# Antibody variants against a DUF5071 domain-containing protein

The target is a DUF5071 domain-containing protein from Betaproteobacteria.

Target sequence: MTSIVPSDKFDVAAAQRAAVADWDHLRPVATPLLAWVQDANWPVAAVLAPALASVGAPLAPFIDRILVGNDETWKYHLLEAVVARSPALIHLLRPVLERIAFDPTPSESAEEVDQVARSLLAQ

Starting antibody Fv, numbered sequentially along each chain: VH: EVQLVQSGAEVKKPGASVKVSCKASGYTFTRRWMHWVRQAPGQGLEWIGGIFPGDGDTYYRRKFQGRVTMTADTSTSTVYMELSSLRSEDTAVYYCARARRPNFRWDVHLAYWGQGTLVTVSS VL: DVQVTQSPSSLSASVGDRVTITCRSSQSIKNRYGNDVLSWYLHKPGKAPQLLIYDASVRASGVPDRFSGSGSGTDFTLTISSLQPEDFATYYCLQGYKGVATFGQGTKVEIK

Predicted starting complex, target first:
């Protein structure tokens, strides 16, 4: 596959190629693409977030692994920029969203990830 | 619970400087922009600028460029705003206000506010 | 710099009235994520401002359902569906596009 994973935060061309790729091409690189949504300031994040949201349901297992991890800023941005745009993802991730919303870790509370999760569950 | 507690009222003469503090608690201090807003008597709200305590990056409204300096002390979770060459029209209540979104430079939404600090500039 | 014009400057209304306040920006304030970076605040004398609405239409946590925001691009509206006595205040819109923020001049809502 011609590279669809950005080489740096300014590699918008790669992000644009990922945005039009089908799931068969995205699946092997789903994790590194989701990693490019860690920081909302990155130009590549603004291109990738809506594209990944439009993929929807196939991303749920990949996003779930991030949500059970320890990077609360990454969780926050993925929930707001990707999951919020996909009703399918909200539905499929409901168990982990409920855990974050109602039984957050101290760091999840300090980063207000629980507030985003509650907002999604209220939709 | 997010709290922003500001220093007490100040009375200054024209030409002096004032340094107002804002002590933050209840969230990860280094991961949210802190902004300053003022309101002169009988006037509306006026945004001054902001600081990202994580790296000390600042951005000031052009009107205040050269007269305002914002700093952060991560050991005390405190932001400072210093305004120099004070004039009578700088008499105002000064508020610190925390950005809503973590680690994001571009959108200014002011989710939590300090109680305000009255600065009076008179001869 | 983006300019923001808020209207009316003041209004008087009775408890239970529907109140609308408008805010217009001199240019689009839609960010690269497609969100309009427009927020609404309530401010009472002697108190800190309070965020009501962000991203033009999203109600902040703890804000009553009677407050709603609408609009897109350059024209935005705050609506109070049934004015309550505690809603007597000055309301401000804020554009926060590209890290530079500008408040509207405010709308003073007085209860008749």
């Amino acid at each position: 596959m011609t590279s669809i994973v950005p080489s740096d935060k300014f590699d918008v061309a790669a992000a644009q190629r990922a945005a039009v790729a089908d799931w068969d091409h995205l699946r092997p690189v789903a994790t590194p693409l989701l990693a490019w949504v860690q920081d909302a300031n990155w130009p590549v994040a603004a291109v990738l977030a809506p594209a990944l949201a439009s993929v929807g349901a196939p991303l749920a297992p990949f996003i779930d692994r991030i949500l059970v991890g320890n990077d609360e800023t990454w969780k926050y941005h993925l929930l707001e920029a990707v999951v919020a745009r996909s009703p399918a993802l909200i539905h499929l991730l409901r168990p982990v969203l409920e855990r974050i919303a109602f039984d957050p870790t101290p760091s999840e509370s300090a980063e207000e990830v629980d507030q985003v999760a509650r907002s999604l569950l209220a939709q | 619970e997010v709290q922003l507690v500001q220093s007490g009222a100040e009375v200054k003469k024209p030409g002096a400087s004032v340094k107002v503090s804002c002590k933050a608690s209840g969230y990860t201090f280094t991961r949210r922009w802190m902004h300053w807003v003022r309101q002169a008597p009988g006037q509306g709200l006026e945004w001054i600028g902001g600081i990202f305590p994580g790296d000390g990056d600042t951005y000031y409204r052009r009107k205040f460029q050269g007269r305002v300096t914002m700093t952060a002390d991560t050991s005390t979770s405190t932001v400072y705003m210093e305004l120099s060459s004070l004039r009578s029209e700088d008499t105002a209540v000064y508020y610190c206000a925390r950005a809503r979104r973590p680690n994001f430079r571009w959108d200014v939404h002011l989710a939590y506010w300090g109680q305000g600090t009255l600065v009076t500039v008179s001869s | 710099d983006v300019q923001v014009t808020q209207s009316p400057s003041s209004l008087s209304a009775s408890v239970g009235d529907r109140v609308t306040i408008t805010c217009r920006s001199s240019q689009s304030i839609k960010n690269r994520y497609g969100n309009d970076v427009l927020s609404w605040y309530l401010h009472k004398p002697g108190k800190a401002p309070q965020l009501l609405i962000y991203d033009a239409s999203v109600r902040a946590s703890g804000v009553p359902d009677r407050f709603s925001g609408s609009g897109s691009g350059t024209d935005f509206t705050l609506t109070i569906s049934s004015l309550q006595p505690e809603d007597f205040a000055t309301y401000y819109c804020l554009q926060g596009y590209k890290g530079v923020a500008t408040f509207g001049q405010g709308t003073k809502v007085e209860i008749k």

All structures and binding effects here are model predictions, and experiments could show otherwise.

## The light-chain and heavy-chain CDR1 loops

Problem: Light-chain R32 rests against target A46. In which direction does R32→W shift predicted affinity?

Solution: Downward; affinity likely drops, and the starting design remains the reference. The variant has no reliable modelled pose, so contacts cannot explain the loss.

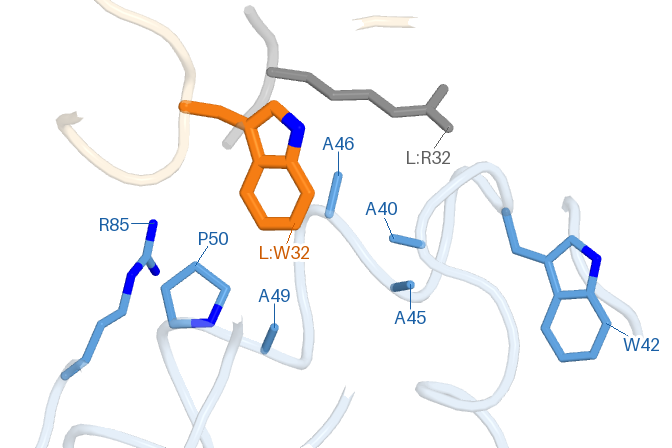
Light-chain R32→W, with the old side chain in gray, the new in orange, and target residues including W42, A46 and R85 in blue. Each close-up shows one of several predicted models, with close polar atoms joined by dashes; the text follows the consensus of the predictions, so the two can differ.

Problem: Heavy-chain R31 hydrogen-bonds to target T73. Is R31→H expected to hurt binding?

Solution: No, it is predicted to help, and this variant becomes the reference. Histidine trades the T73 bond for a hydrogen bond and packing with target E111. Its compact ring may settle against that glutamate with less loss of freedom than a long arginine incurs.

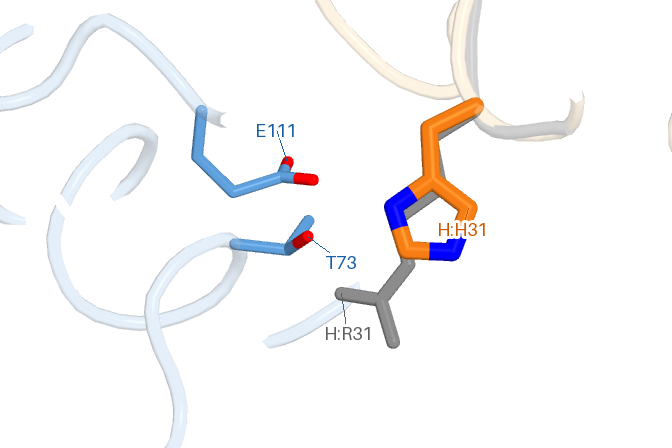
Heavy-chain R31→H with target T73 and E111.

## Around target N41 and A46

Problem: Heavy-chain F104 lies against target A40 and N41. What impact does F104→S have on binding strength?

Solution: Predicted binding strength decreases sharply, so F104 stays. No dependable pose emerges, but a small, polar serine probably cannot cover this target loop as an aromatic ring does.

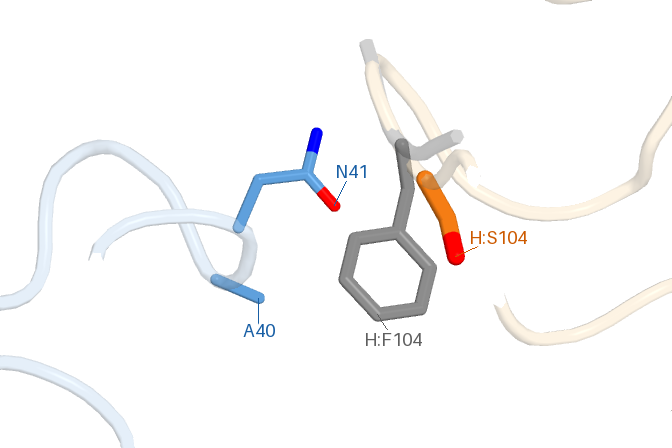
Heavy-chain F104→S with target A40 and N41.

Problem: The backbone of heavy-chain R105 hydrogen-bonds to target N41. In the reference, light-chain R32 bonds to the N41 backbone and touches target A46. Which way do heavy-chain R105→D and light-chain R32→I together move affinity?

Solution: Downward; predicted affinity drops steeply, and neither is kept. The complex cannot be modelled with confidence. Removing two positive charges and adding a negative one may suit this acidic site poorly, though the substitutions cannot be judged separately.

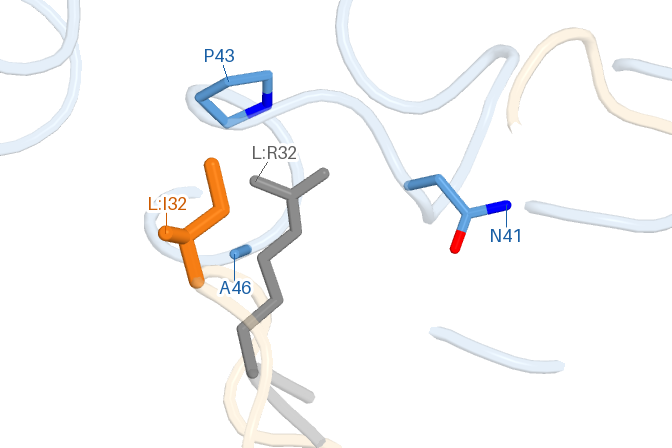
Light-chain R32→I with target N41, P43 and A46.

Problem: Light-chain R32→P replaces the same arginine, with its contacts to target N41 and A46. Would it harm binding?

Solution: No, predicted binding improves greatly, and proline joins the reference. It only grazes A46, and the N41 bond is gone. Elsewhere, heavy-chain T28 exchanges its hydrogen bond to target E111 for a backbone-to-backbone bond with target A110. These contacts hardly explain so large a gain. Proline restricts the backbone, so it may hold neighbouring light-chain Y33 in a useful position.

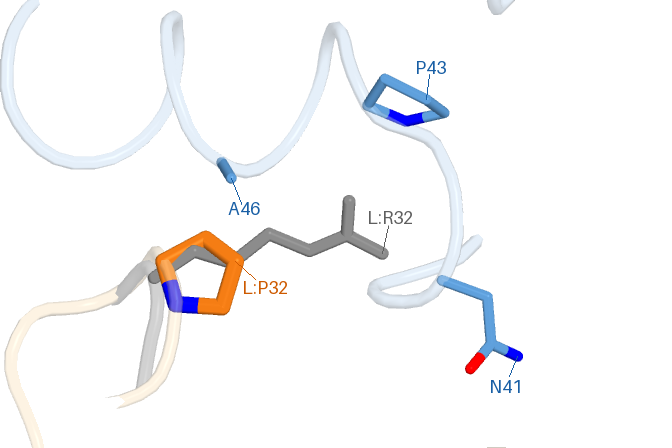
Light-chain R32→P with target N41, P43 and A46.

## Heavy-chain CDR3 and the target helix at Y76

Problem: Heavy-chain R100 forms a salt bridge with target E80, and heavy-chain P102 sits against target Y76 and H77. How do R100→K and P102→L together affect binding strength?

Solution: Computed binding strength increases, and both are carried forward. Lysine gives up the salt bridge and only brushes target Y76 and E112. Leucine contacts target T73, Y76, H77 and E111, and its backbone hydrogen-bonds to Y76. Heavy-chain T28 gains a bond and packing with E111, heavy-chain R105 settles against target N41, and heavy-chain N103 loses its bond to target D39. Leucine's broader packing plausibly outweighs the losses, but neither substitution is tested alone.

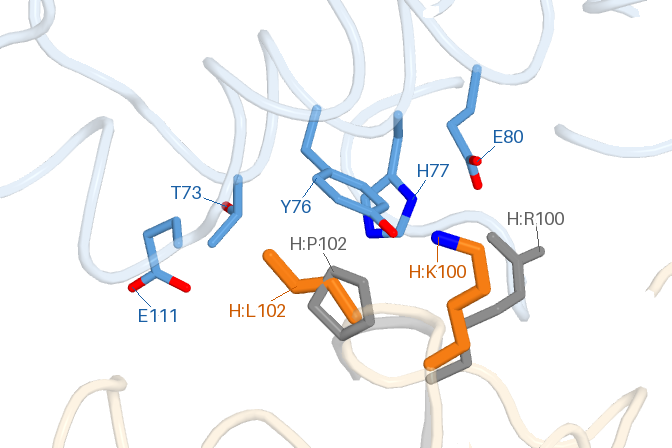
Heavy-chain R100→K and P102→L with target T73, Y76, H77, E80 and E111.

## The target's alanine patch

Problem: Heavy-chain R105 touches target N41 and bonds to it through its backbone. Light-chain Y33 covers target A40, A45, A46, A49 and A81, hydrogen-bonds to the A40 backbone, and bonds through its own backbone to target R85. Where does affinity go with heavy-chain R105→P plus light-chain Y33→F?

Solution: Far downward in the prediction, so the reference stands. Proline touches A40 and N41 but, lacking a backbone NH, loses the N41 bond. Phenylalanine has no hydroxyl and loses the A40 bond and the A81 contact. Either substitution, or both, could be responsible.

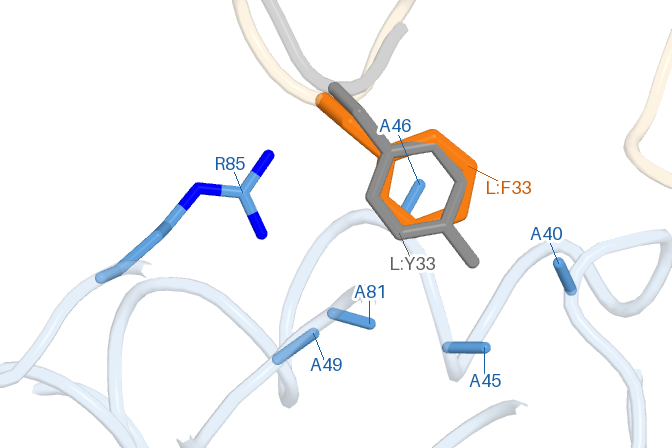
Light-chain Y33→F with target A40, A45, A46, A49, A81 and R85.

Problem: Light-chain Y33 spans the target alanines and bonds to A40 and R85. Does Y33→V alone hurt binding?

Solution: Yes, predicted binding suffers badly, and tyrosine stays. Only the backbone bond to R85 survives. Valine is hydrophobic but seems too short to reach the alanines, whose small methyl groups leave room for a broad ring.

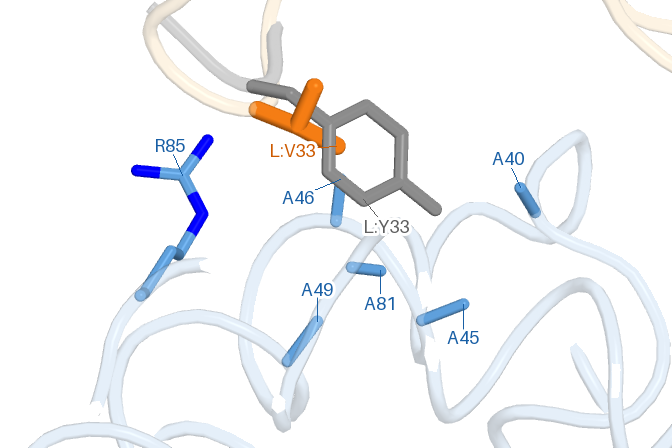
Light-chain Y33→V with the target alanines and R85.

Problem: Light-chain Y33 meets the same patch with both its ring and its hydroxyl. What does Y33→H do to binding strength?

Solution: Modelled binding strength decreases greatly, leaving the reference unchanged. Histidine keeps the bonds to target A40 and R85 and still touches A40 and A46, but loses A45, A49 and A81. Heavy-chain N103 also loses a bond to target N41. Hydrogen bonding at the patch apparently cannot make up for a smaller, more polar ring.

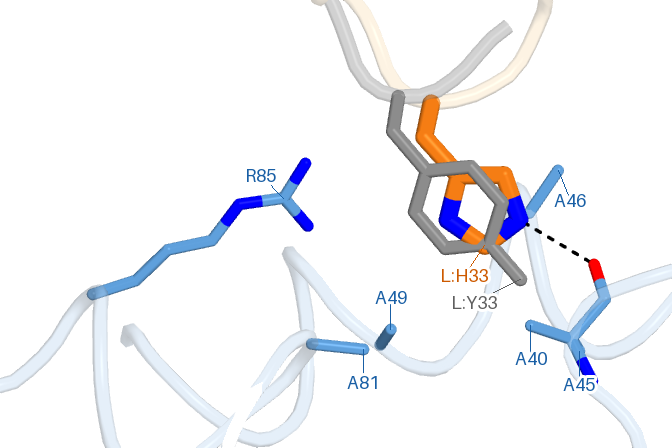
Light-chain Y33→H with target residues including A40, A46 and R85.

Problem: Light-chain Y33→I puts a branched aliphatic side chain where tyrosine covers the target alanines. In which direction does affinity shift?

Solution: Downward; affinity is expected to fall a long way, and the variant is set aside. Like valine, isoleucine retains just the backbone bond to target R85. This suggests that reach and shape matter beyond hydrophobicity.

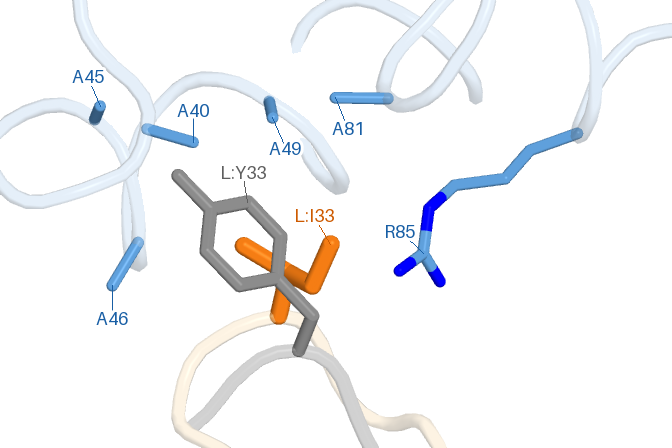
Light-chain Y33→I with the target alanines and R85.

## Heavy-chain CDR3 and light-chain CDR1

Problem: Heavy-chain N103 hydrogen-bonds to target N41 through both backbone and side chain. Would N103→A weaken binding?

Solution: Yes, computed binding suffers severely, so asparagine remains. The variant's pose is uncertain. Alanine cannot make the side-chain bond, which may help anchor this loop to the target.

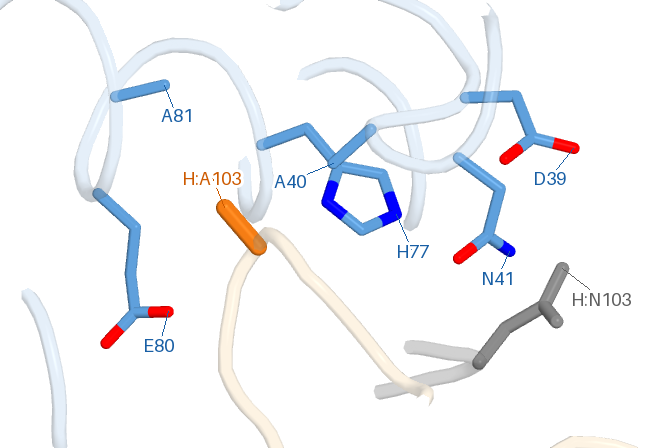
Heavy-chain N103→A, laid onto the reference pose, with target residues including D39, A40 and N41.

Problem: Heavy-chain K100 lightly contacts target Y76 and E112. Heavy-chain L102 fits against target T73, Y76, H77 and E111, with a backbone bond to Y76. What is the impact of K100→H with L102→I?

Solution: Predicted binding strength decreases, and neither is adopted. Histidine only skims target Y76 and E80, while isoleucine loses the T73 contact and the Y76 bond. Heavy-chain R101 gains packing with E80, but heavy-chain R32 loses its salt bridge to E111. Isoleucine's branch near the backbone may fit less well, although histidine could also contribute.

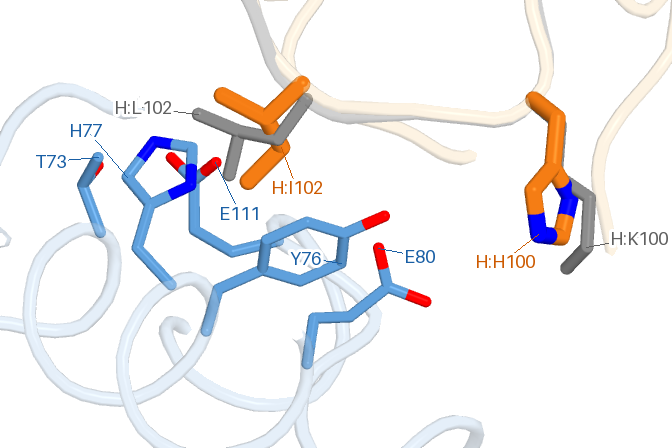
Heavy-chain K100→H and L102→I with target T73, Y76, H77, E80 and E111.

Problem: Heavy-chain R101 forms a salt bridge with target E80, and light-chain P32 just reaches target A46. Which way does affinity move with heavy-chain R101→K and light-chain P32→K?

Solution: Downward; predicted affinity drops sharply, and the reference holds. Heavy-chain K101 keeps the salt bridge, and light-chain K32 rests on A46. Heavy-chain K100, L102 and N103 gain hydrogen bonds to target Q115, H77 and D39, respectively. Heavy-chain T28 loses its bond to target A110 and its packing with E111, and heavy-chain R105 loses packing with target N41. These mixed changes do not explain the drop. Losing proline's rigidity or arginine's broad charged group might.

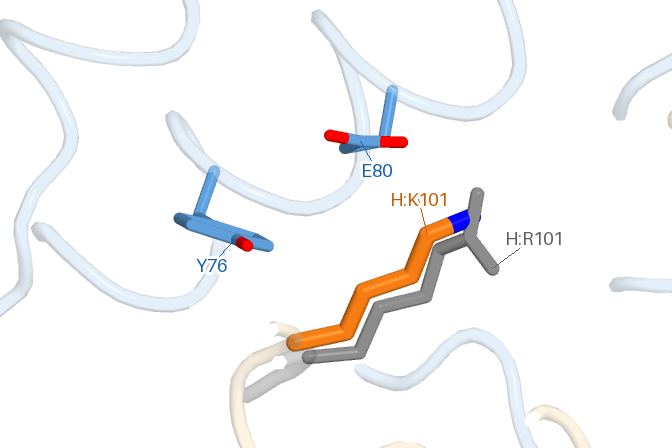
Heavy-chain R101→K with target Y76 and E80.

Problem: Light-chain P32 grazes target A46, while light-chain Y33 covers the alanine patch and bonds to target A40 and R85. Do P32→V and Y33→D together hurt binding?

Solution: Yes, binding is predicted to suffer greatly, and neither is retained. There is no trustworthy pose to inspect. Aspartate's charge probably suits the nonpolar patch poorly, and valine may loosen the loop, but their effects cannot be separated.

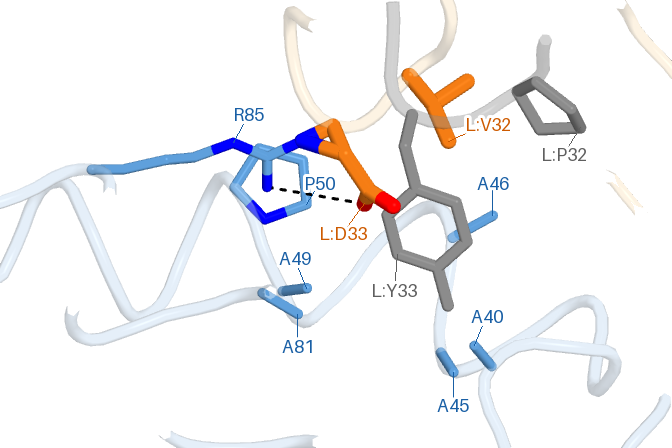
Light-chain P32→V and Y33→D with the target alanines, P50 and R85.

## The whole interface

The best design carries heavy-chain R31→H, R100→K and P102→L with light-chain R32→P, and is predicted to bind far better than the start.

Its sequence: VH: EVQLVQSGAEVKKPGASVKVSCKASGYTFTHRWMHWVRQAPGQGLEWIGGIFPGDGDTYYRRKFQGRVTMTADTSTSTVYMELSSLRSEDTAVYYCARAKRLNFRWDVHLAYWGQGTLVTVSS VL: DVQVTQSPSSLSASVGDRVTITCRSSQSIKNPYGNDVLSWYLHKPGKAPQLLIYDASVRASGVPDRFSGSGSGTDFTLTISSLQPEDFATYYCLQGYKGVATFGQGTKVEIK

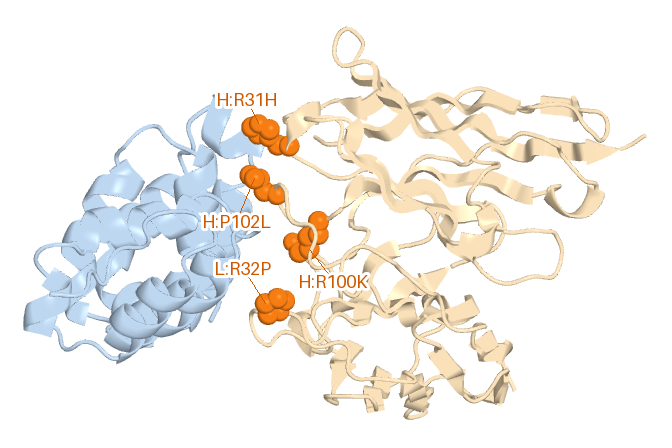
The final complex, with the target in pale blue, the binder in pale orange, and side chains that differ from the start as orange spheres.

On the target's alanine patch, the predictions favor tyrosine at light-chain 33, offering a broad ring and a hydroxyl, with proline beside it at light-chain 32. At the target's A40 and N41 loop, they favor hydrogen-bonding heavy-chain N103 and aromatic F104, with heavy-chain R105 supplying a backbone bond.

The target's glutamates meet positive charges: heavy-chain R32 pairs with E111 and E112, heavy-chain R98 with E112, and heavy-chain R101 with E80. Nearby, the predictions favor histidine at heavy-chain 31 and the combination of lysine at heavy-chain 100 with leucine at 102.

They argue against smaller side chains at light-chain 33 or heavy-chain 103 and 104, and against tryptophan at light-chain 32. Replacing heavy-chain R101, L102 or R105 also looks risky, though that evidence comes only from paired substitutions.